# Interface edits in an antibody Fv against an ArnR1-like protein

The starting design is an antibody Fv set against the helices and loops of an ArnR1-like winged helix-turn-helix domain-containing protein from Euryarchaeota. Every structure and effect described here is predicted, and none rests on a binding measurement.

Target: MAELLESDRIKLEILKVLSNGKVYSFYLLSKLLKTNYNTIKKNCFFLELLGLVEIVKVEREESATGIPSYRIRITKKGLDVMNRIRRKLNLP

Starting design: VH: QVQLVQSGAEVKKPGSSVKVSCKASGYSFGNEILHWVRQAPGQGLEWMGEIIAGYGSTDYNQRFKGRVTITADESTSTAYMELSSLRSEDTAVYYCARANNDYLGAFDIWGQGTLVTVSS VL: DIVMTQTPLSLSVTPGQPASISCRSSQSLLDSDGDTALHWYLQKPGQSPQLLIYEASNRFSGVPDRFSGSGSGTDFTLKISRVEAEDVGVYYCMQISLTSATFGQGTKLEIK

The two are predicted to dock like this:
């Protein structure tokens, strides 16, 4: 798993942003990473399939509450995998 | 109730600066993307710039090149737009707007607008 | 920079008749995954703009179904099937990218 992710820059950048444990939207990630919304969405769902992130869909109007329909956060497994990759690649 | 409430109208002299505030209520501010848009009398809408509030990351319309500064204060849920070196053609209504996270950045909430008049 | 061009700039319509507004971008707005960040707003007289259509074709909450949006790539259309007095105002298309946004010039809709 970690070996498959080492060469996948988009997934690594997503995990890096999520490593502070905060909850994000796909749109915010797309702006922060300067990467198209659907590319972020597809990669985030792939990371959820791997158990590295958790995605929650909230069924309500955004304008009514300001809460995004999709919320994403890193899992404990995701943080552990990211930390192992950082050490292996000598990244901060 | 989700709202953006802006500061009141201002009258300024050429060469001075103006700082318009935009206070958010009814939602989480820190991960919001806020935009500033202006409209000169009888004219169309002109995008000025954006901020990712919790990160302070900004992007500006090149037309304003160095004259516009957008900031945000999470503790008060307030964004600010400062326009310096004012000219008469900067007379406009200035709007803040929220980019909707689920609608590819559509502006779903707008402030009421702030009239800034620049006259000698 | 992406330029957004609206036509017509002014439109006078008899109540109950249809209206159509065109918006053209200088570059394709279609991303690699088929999404289009093209949105439509209405500014009624004396009011802030309000969102009508997001992502080219989706009505925002509370927008009457007489409003519809269509198009992709560079050519987009807003249609009103039967114009009502409350529809008067200026209609704007907007594209938004990762670092900027651009409005069309606006189309003023009046009742004849």
């Amino acid at each position: 798993m970690a070996e498959l992710l080492e060469s996948d820059r988009i997934k690594l950048e997503i995990l890096k942003v999520l490593s502070n444990g905060k909850v994000y939207s796909f749109y915010l990630l797309s702006k922060l990473l300067k990467t198209n919304y659907n590319t972020i969405k597809k990669n985030c769902f792939f990371l959820e399939l791997l158990g590295l992130v958790e995605i929650v869909k909230v069924e309500r109007e955004e304008s009514a509450t300001g809460i995004p329909s999709y919320r994403i956060r890193i899992t404990k497994k995701g943080l552990d995998v990211m930390n192992r990759i950082r050490r292996k690649l000598n990244l901060p | 109730q989700v709202q953006l409430v802006q500061s009141g109208a201002e009258v300024k002299k050429p060469g001075s600066s103006v700082k318009v505030s935009c206070k958010a209520s009814g939602y989480s501010f820190g991960n919001e993307i806020l935009h500033w848009v202006r409209q000169a009398p009888g004219q169309g809408l002109e995008w000025m710039g954006e901020i990712i509030a919790g990160y302070g990351s900004t992007d500006y319309n090149q037309r304003f090149k160095g004259r516009v500064t957008i900031t945000a204060d999470e503790s008060t849920s307030t964004a600010y737009m400062e326009l310096s070196s004012l000219r008469s053609e900067d007379t406009a209504v200035y709007y803040c707007a929220r980019a909707n996270n689920d609608y590819l950045g559509a502006f779903d909430i707008w402030g009421q607008g702030t009239l800034v008049t620049v006259s000698s | 920079d992406i330029v957004m061009t609206q036509t017509p700039l002014s439109l006078s319509v008899t109540p109950g008749q249809p209206a159509s507004i065109s918006c053209r971008s200088s570059q394709s707005l279609l991303d690699s995954d088929g999404d289009t960040a093209l949105h439509w707003y209405l500014q009624k007289p004396g009011q802030s703009p309000q969102l009508l259509i997001y992502e080219a074709s989706n009505r925002f909450s509370g927008v009457p179904d007489r409003f519809s949006g269509s198009g992709s790539g560079t050519d987009f259309t807003l249609k009103i099937s039967r114009v009502e007095a409350e529809d008067v105002g200026v209609y704007y298309c907007m594209q938004i990218s990762l670092t900027s946004a651009t409005f069309g010039q606006g189309t003023k809709l009046e009742i004849k």

Numbering is sequential within each chain. Heavy-chain Ile33, Ile52 and Tyr55 cover a patch formed by target Tyr24, Tyr27, Leu28 and Leu32. Target Lys31 pairs with heavy-chain Glu50 and hydrogen-bonds to the light-chain CDR-L3 backbone, while CDR-L1 lies against target Asn38. Each design is compared with the baseline, the best design so far, and its edits carry forward only if it becomes the new baseline.

## The loops around target Tyr27, Lys31 and Asn38

Design 1 combines heavy-chain p.Ile33Leu and p.Asn101Phe. Ile33 rests against target Tyr27 and Lys31, and Asn101 against target Ser25. Predicted affinity falls. No reliable pose emerges, and the effects of the edits cannot be separated.

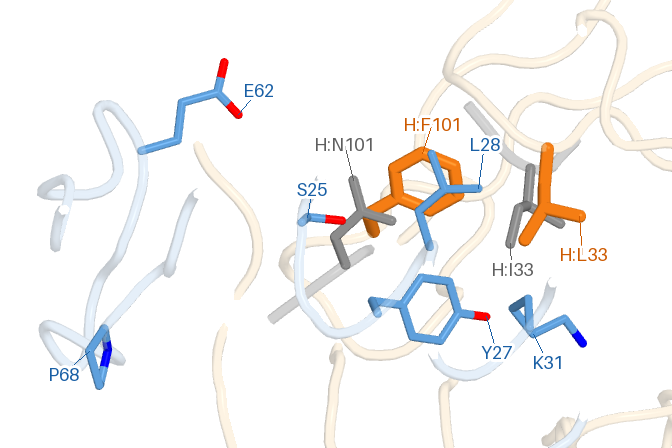
Heavy-chain p.Ile33Leu and p.Asn101Phe near target Ser25, Tyr27 and Lys31, with old side chains gray, new ones orange and target residues blue. Throughout, dashed lines are the polar contacts of just the one model drawn; some don't hold up in repeat predictions, and the text doesn't count them.

Design 2 carries light-chain p.Asp33Val and p.Leu98Thr. Asp33 touches target Asn38, hydrogen-bonds to Thr39 and pairs with Lys42; Leu98 meets target Lys34 and Thr35 and bonds through its backbone to Lys31. The design greatly underperforms in silico. Its placement is uncertain, but lost charge pairing or reduced packing could contribute.

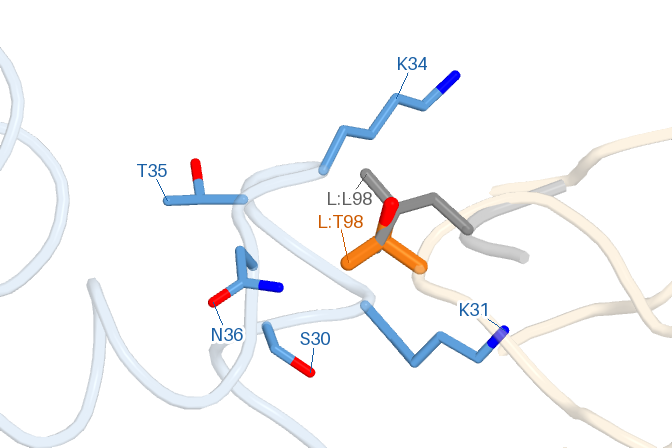
Light-chain p.Leu98Thr beside target Lys31, Lys34 and Thr35.

Design 3 makes heavy-chain p.Asn31Asp, where asparagine touches target Leu28 and hydrogen-bonds to the Val23 backbone. Predicted affinity rises, and this becomes the baseline. Aspartate keeps only the Leu28 contact, so the contacts do not explain the gain, though a negative charge may suit this lysine-rich surface.

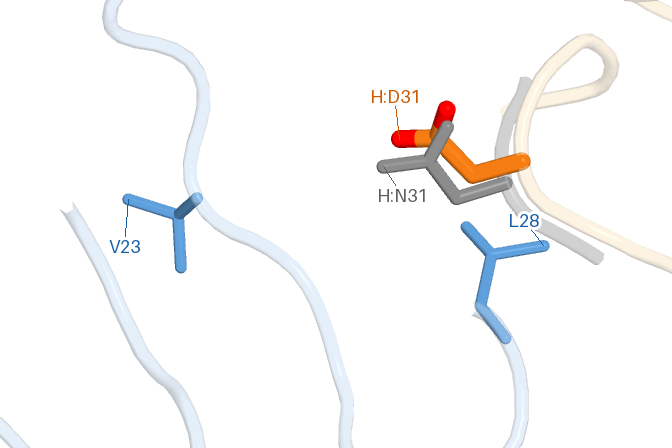
Heavy-chain p.Asn31Asp with target Val23 and Leu28.

Design 4 introduces heavy-chain p.Asn101Tyr at a residue that now leans on target Tyr27. Predicted affinity falls sharply, leaving no dependable pose. An aromatic ring may be too bulky here.

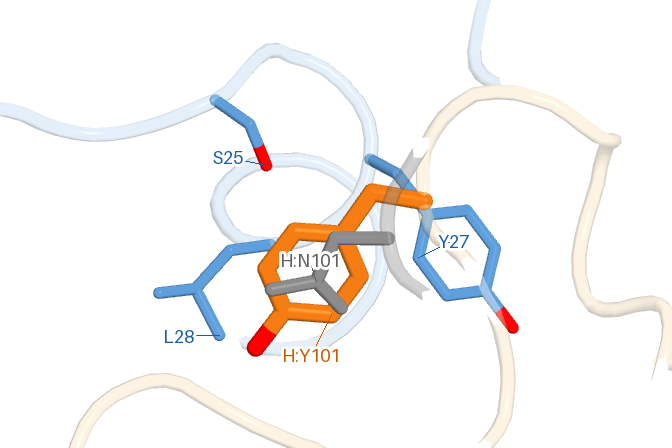
Heavy-chain p.Asn101Tyr near target Ser25, Tyr27 and Leu28.

Design 5 pairs light-chain p.Leu98Ile and p.Thr99Asp. Leu98 contacts target Lys31, Lys34 and Thr35, while Thr99 grazes both lysines. The pair underperforms badly in silico. The complex is poorly defined, although branching close to the backbone at position 98 might disturb the loop.

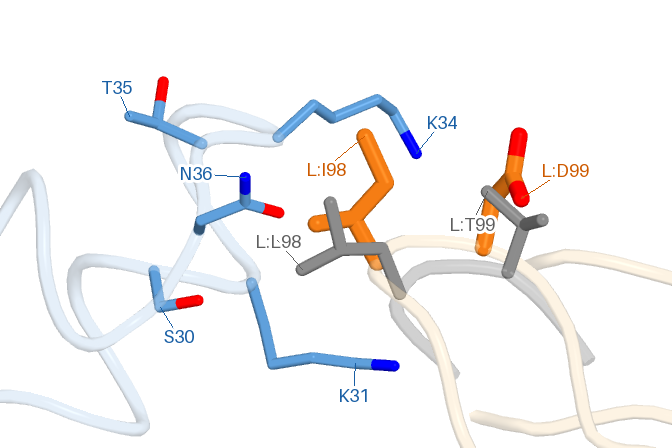
Light-chain p.Leu98Ile and p.Thr99Asp beside target Lys31, Lys34 and Thr35.

Design 6 carries heavy-chain p.Tyr55Arg and p.Gly105Asn. Tyr55 hydrogen-bonds to target Tyr24 and covers Leu32; Gly105 brushes target Tyr27. Predicted affinity falls steeply. Without a trustworthy pose, lost aromatic packing and crowding at the former glycine remain conjectures.

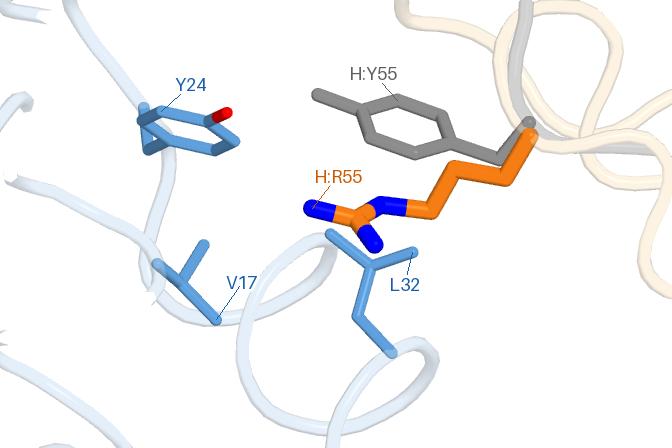
Heavy-chain p.Tyr55Arg, laid onto the baseline pose, with target Tyr24 and Leu32.

Design 7 makes heavy-chain p.Asn101Met, again replacing the asparagine against target Tyr27. It underperforms by a wide margin in silico and cannot be placed reliably. Since flexible methionine fares like tyrosine, polarity may matter here as well as size.

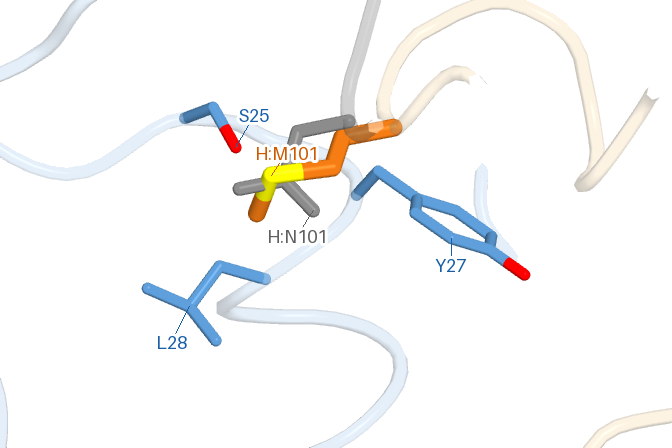
Heavy-chain p.Asn101Met near target Ser25, Tyr27 and Leu28.

## CDR-L1, CDR-L2 and the heavy-chain contacts

In design 8, light-chain p.Asp35Gly removes a side chain from a residue that touches and hydrogen-bonds to target Asn38. Predicted affinity is essentially unchanged, and the baseline stands. Glycine scarcely reaches Asn38, but the light-chain Gly34 backbone gains a bond to it, which may compensate.

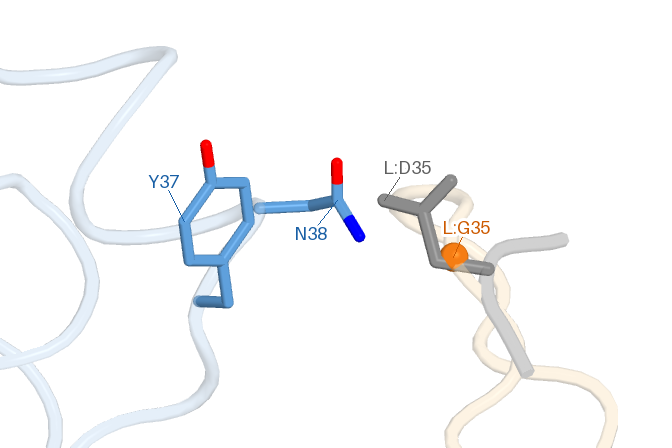
Light-chain p.Asp35Gly with target Tyr37 and Asn38.

Design 9 joins heavy-chain p.Asp59Pro with light-chain p.Arg59Val. The aspartate forms a salt bridge with target Lys34, and the arginine skims target Ala64. A large fall in predicted affinity follows. No convincing pose results; proline cannot keep the salt bridge and may also strain the backbone.

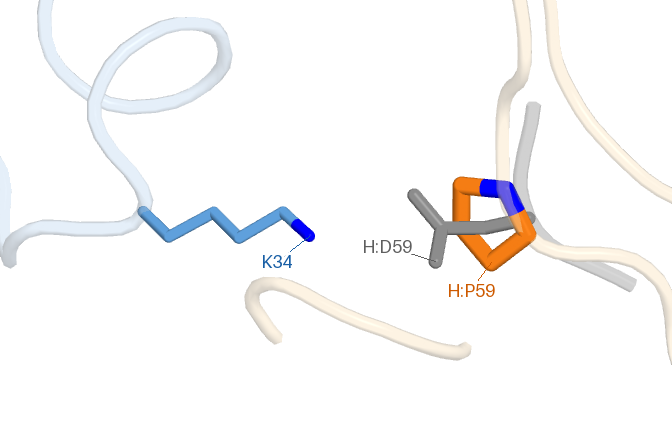
Heavy-chain p.Asp59Pro beside target Lys34.

Design 10 combines heavy-chain p.Asn101Gln and light-chain p.Asp33Thr. Asn101 contacts target Tyr27, while Asp33 meets target Asn38 and pairs with Lys42. It outperforms the baseline in silico and replaces it. Gln101 keeps the Tyr27 contact and adds a hydrogen bond to target Ser25; Thr33 retains Asn38 without the salt bridge. Elsewhere, heavy-chain Ile33 reaches target Leu28, light-chain Asn58 bonds to the target Thr65 backbone, and light-chain Asp35 loses its bond to Asn38. The longer amide plausibly helps, but neither edit is tested alone.

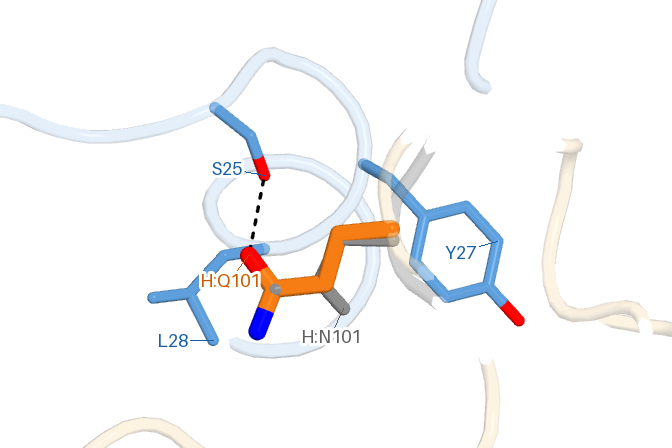
Heavy-chain p.Asn101Gln near target Ser25, Tyr27 and Leu28.

Design 11 makes light-chain p.Arg59Ser, where arginine now grazes target Glu62. Predicted affinity holds about level, and the edit is not kept. Serine brushes target Thr65, whose backbone loses its bond to light-chain Asn58. The edited position appears peripheral.

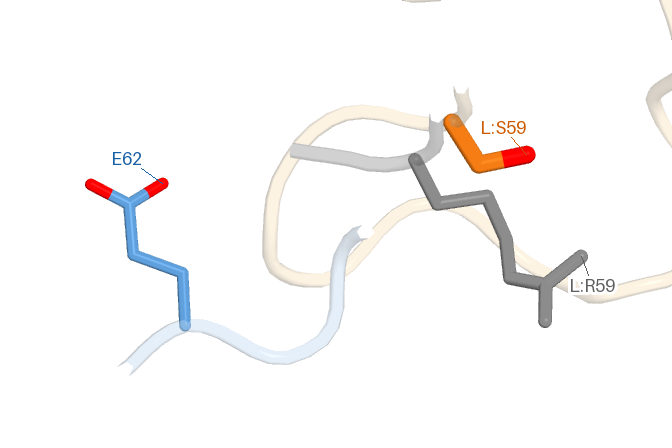
Light-chain p.Arg59Ser with target Glu62.

Design 12 carries heavy-chain p.Gln101Phe and light-chain p.Asp31Phe. Gln101 engages target Ser25 and Tyr27, and Asp31 hydrogen-bonds to target Asn36. In silico, it underperforms severely. The pose is unresolved, but the result fits the earlier signs that position 101 tolerates rings poorly.

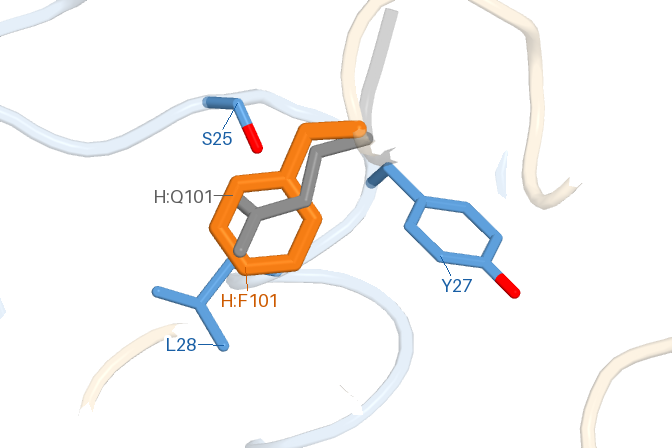
Heavy-chain p.Gln101Phe near target Ser25, Tyr27 and Leu28.

Design 13 brings together heavy-chain p.Asp59Tyr and light-chain p.Thr33Gln. Asp59 pairs with target Lys34, and Thr33 rests on target Asn38. Predicted affinity falls. Gln33 preserves the Asn38 contact whereas Tyr59 hardly meets Lys34, making the missing salt bridge the likelier cause.

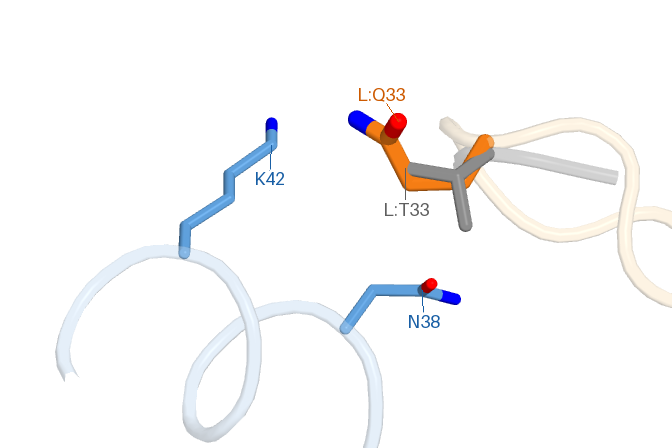
Light-chain p.Thr33Gln with target Asn38 and Lys42.

Design 14 has light-chain p.Asp31Ile and p.Tyr54Met. Asp31 hydrogen-bonds to target Asn36, and the framework residue Tyr54 lightly touches target Arg60, Glu62 and Ala64. Predicted affinity rises, and both edits enter the baseline. Ile31 only grazes target Ile67, and Met54 makes no persistent contact. However, heavy-chain Ile52 gains packing against target Leu28, as does heavy-chain Leu104 against target Tyr27 and Ile67. The benefit may therefore be indirect, arising from how the Fv settles.

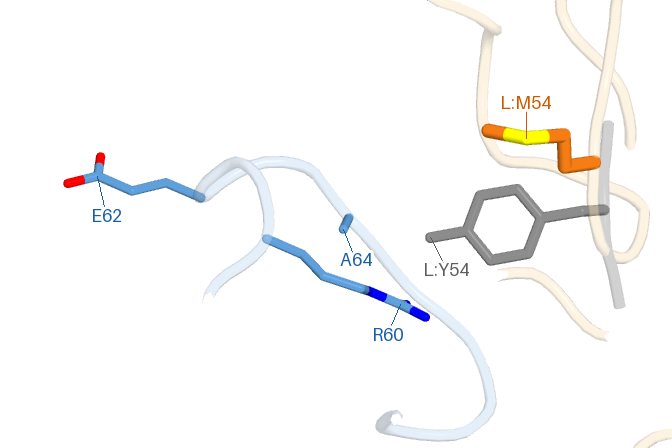
Light-chain p.Tyr54Met near target Arg60, Glu62 and Ala64.

## CDR-H3, CDR-L3 and their neighbors

Design 15 combines heavy-chain p.Tyr55His and p.Asp102Arg. Tyr55 contacts target Tyr24 and Leu32; Asp102 hydrogen-bonds to target Arg60 and Ser69 and pairs with Arg71. Predicted affinity falls sharply. His55 retains both partners, but Arg102 trades its set for a bond to the target Glu59 backbone. Heavy-chain Asp31 also loses target Lys22 and Leu28, and heavy-chain Ile33 loses target Tyr27. A positive charge among the target's arginines probably unsettles the fit.

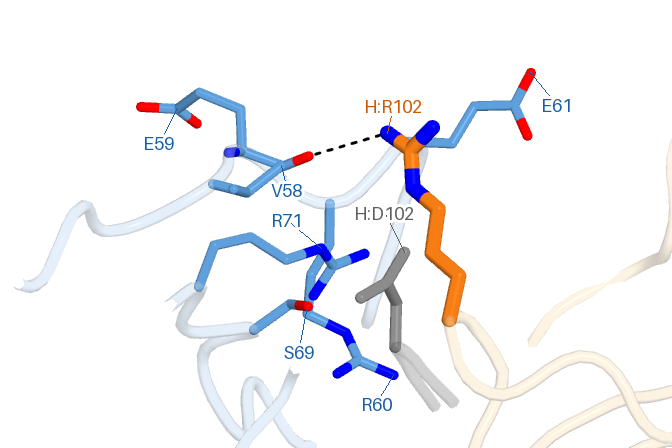
Heavy-chain p.Asp102Arg with target Glu59, Arg60, Ser69 and Arg71.

Design 16 pairs light-chain p.Asp35Thr and p.Leu98Ile. Asp35 now touches target Asn36 and bonds to the Tyr37 and Asn38 backbone; Leu98 lies against target Lys31, Lys34 and Thr35. The design underperforms in silico. The new threonine has no stable partner, and Ile98 keeps its contacts except the packing against Lys31. Heavy-chain Leu104 and light-chain Thr33 also lose packing. Either edit could be responsible.

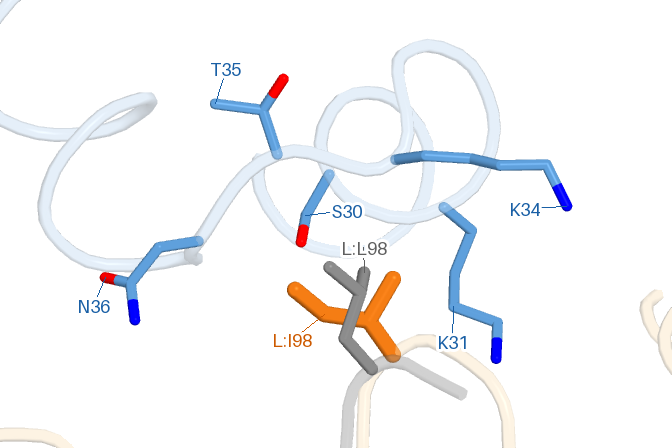
Light-chain p.Leu98Ile beside target Lys31, Lys34 and Thr35.

Design 17 carries heavy-chain p.Gln101Asp and light-chain p.Thr33Asp. Gln101 engages target Ser25 and Tyr27, and Thr33 touches target Asn38. Predicted affinity falls far below the baseline. The aspartates keep those partners, yet heavy-chain Ile33 and Leu104 lose target Leu28 and Tyr27, respectively, and light-chain Asp35 loses target Asn36. Partly burying a charge at position 101 may be costly.

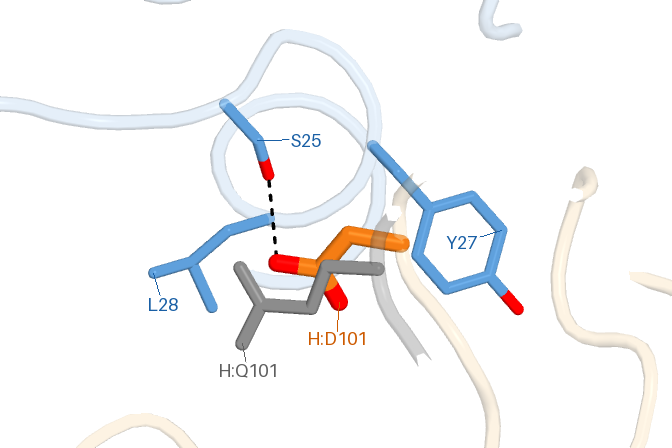
Heavy-chain p.Gln101Asp near target Ser25, Tyr27 and Leu28.

Design 18 makes light-chain p.Ser97Tyr, where the serine backbone hydrogen-bonds to target Lys31. It underperforms in silico. Tyrosine merely brushes Lys31, light-chain Leu98 stops packing against that lysine, and heavy-chain Leu104 leaves target Tyr27. The larger side chain probably displaces the loop backbone.

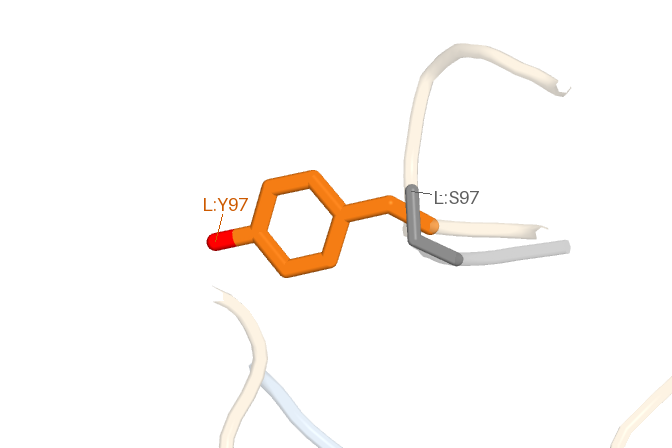
Light-chain p.Ser97Tyr, with no target residue near enough to be drawn.

## The whole interface

Design 14 is the best overall and far outperforms the starting design in silico. It carries heavy-chain p.Asn31Asp and p.Asn101Gln with light-chain p.Asp31Ile, p.Asp33Thr and p.Tyr54Met, and its interface is predicted with confidence.

Final design: VH: QVQLVQSGAEVKKPGSSVKVSCKASGYSFGDEILHWVRQAPGQGLEWMGEIIAGYGSTDYNQRFKGRVTITADESTSTAYMELSSLRSEDTAVYYCARANQDYLGAFDIWGQGTLVTVSS VL: DIVMTQTPLSLSVTPGQPASISCRSSQSLLISTGDTALHWYLQKPGQSPQLLIMEASNRFSGVPDRFSGSGSGTDFTLKISRVEAEDVGVYYCMQISLTSATFGQGTKLEIK

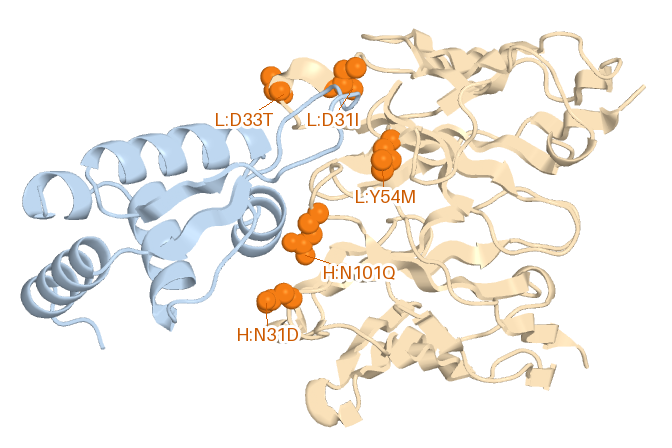
The final complex, with the target pale blue, the binder pale orange and side chains that differ from the start as orange spheres.

The predictions favor a hydrophobic center bordered by acidic residues. Heavy-chain Ile33, Ile52, Tyr55 and Leu104 cover target Tyr27, Leu28, Leu32 and Tyr37. Heavy-chain Asp31, Glu50, Asp59 and Asp102 pair with target Lys22, Lys31, Lys34 and Arg71, respectively, and light-chain Glu55 pairs with target Arg60. Heavy-chain position 101 appears to need a neutral amide, with glutamine reaching both target Ser25 and Tyr27. The models also favor small light-chain Ser97 and aliphatic Leu98, whose backbones hold target Lys31, and compact light-chain Thr33 against target Asn38.

They disfavor aromatic, nonpolar or acidic residues at heavy-chain 101, loss of the acids at heavy-chain 59 and 102, a bulky ring at light-chain 97, and isoleucine or threonine at light-chain 98. Only tyrosine and methionine at 101 and tyrosine at 97 are tested singly, so the other cautions are less certain.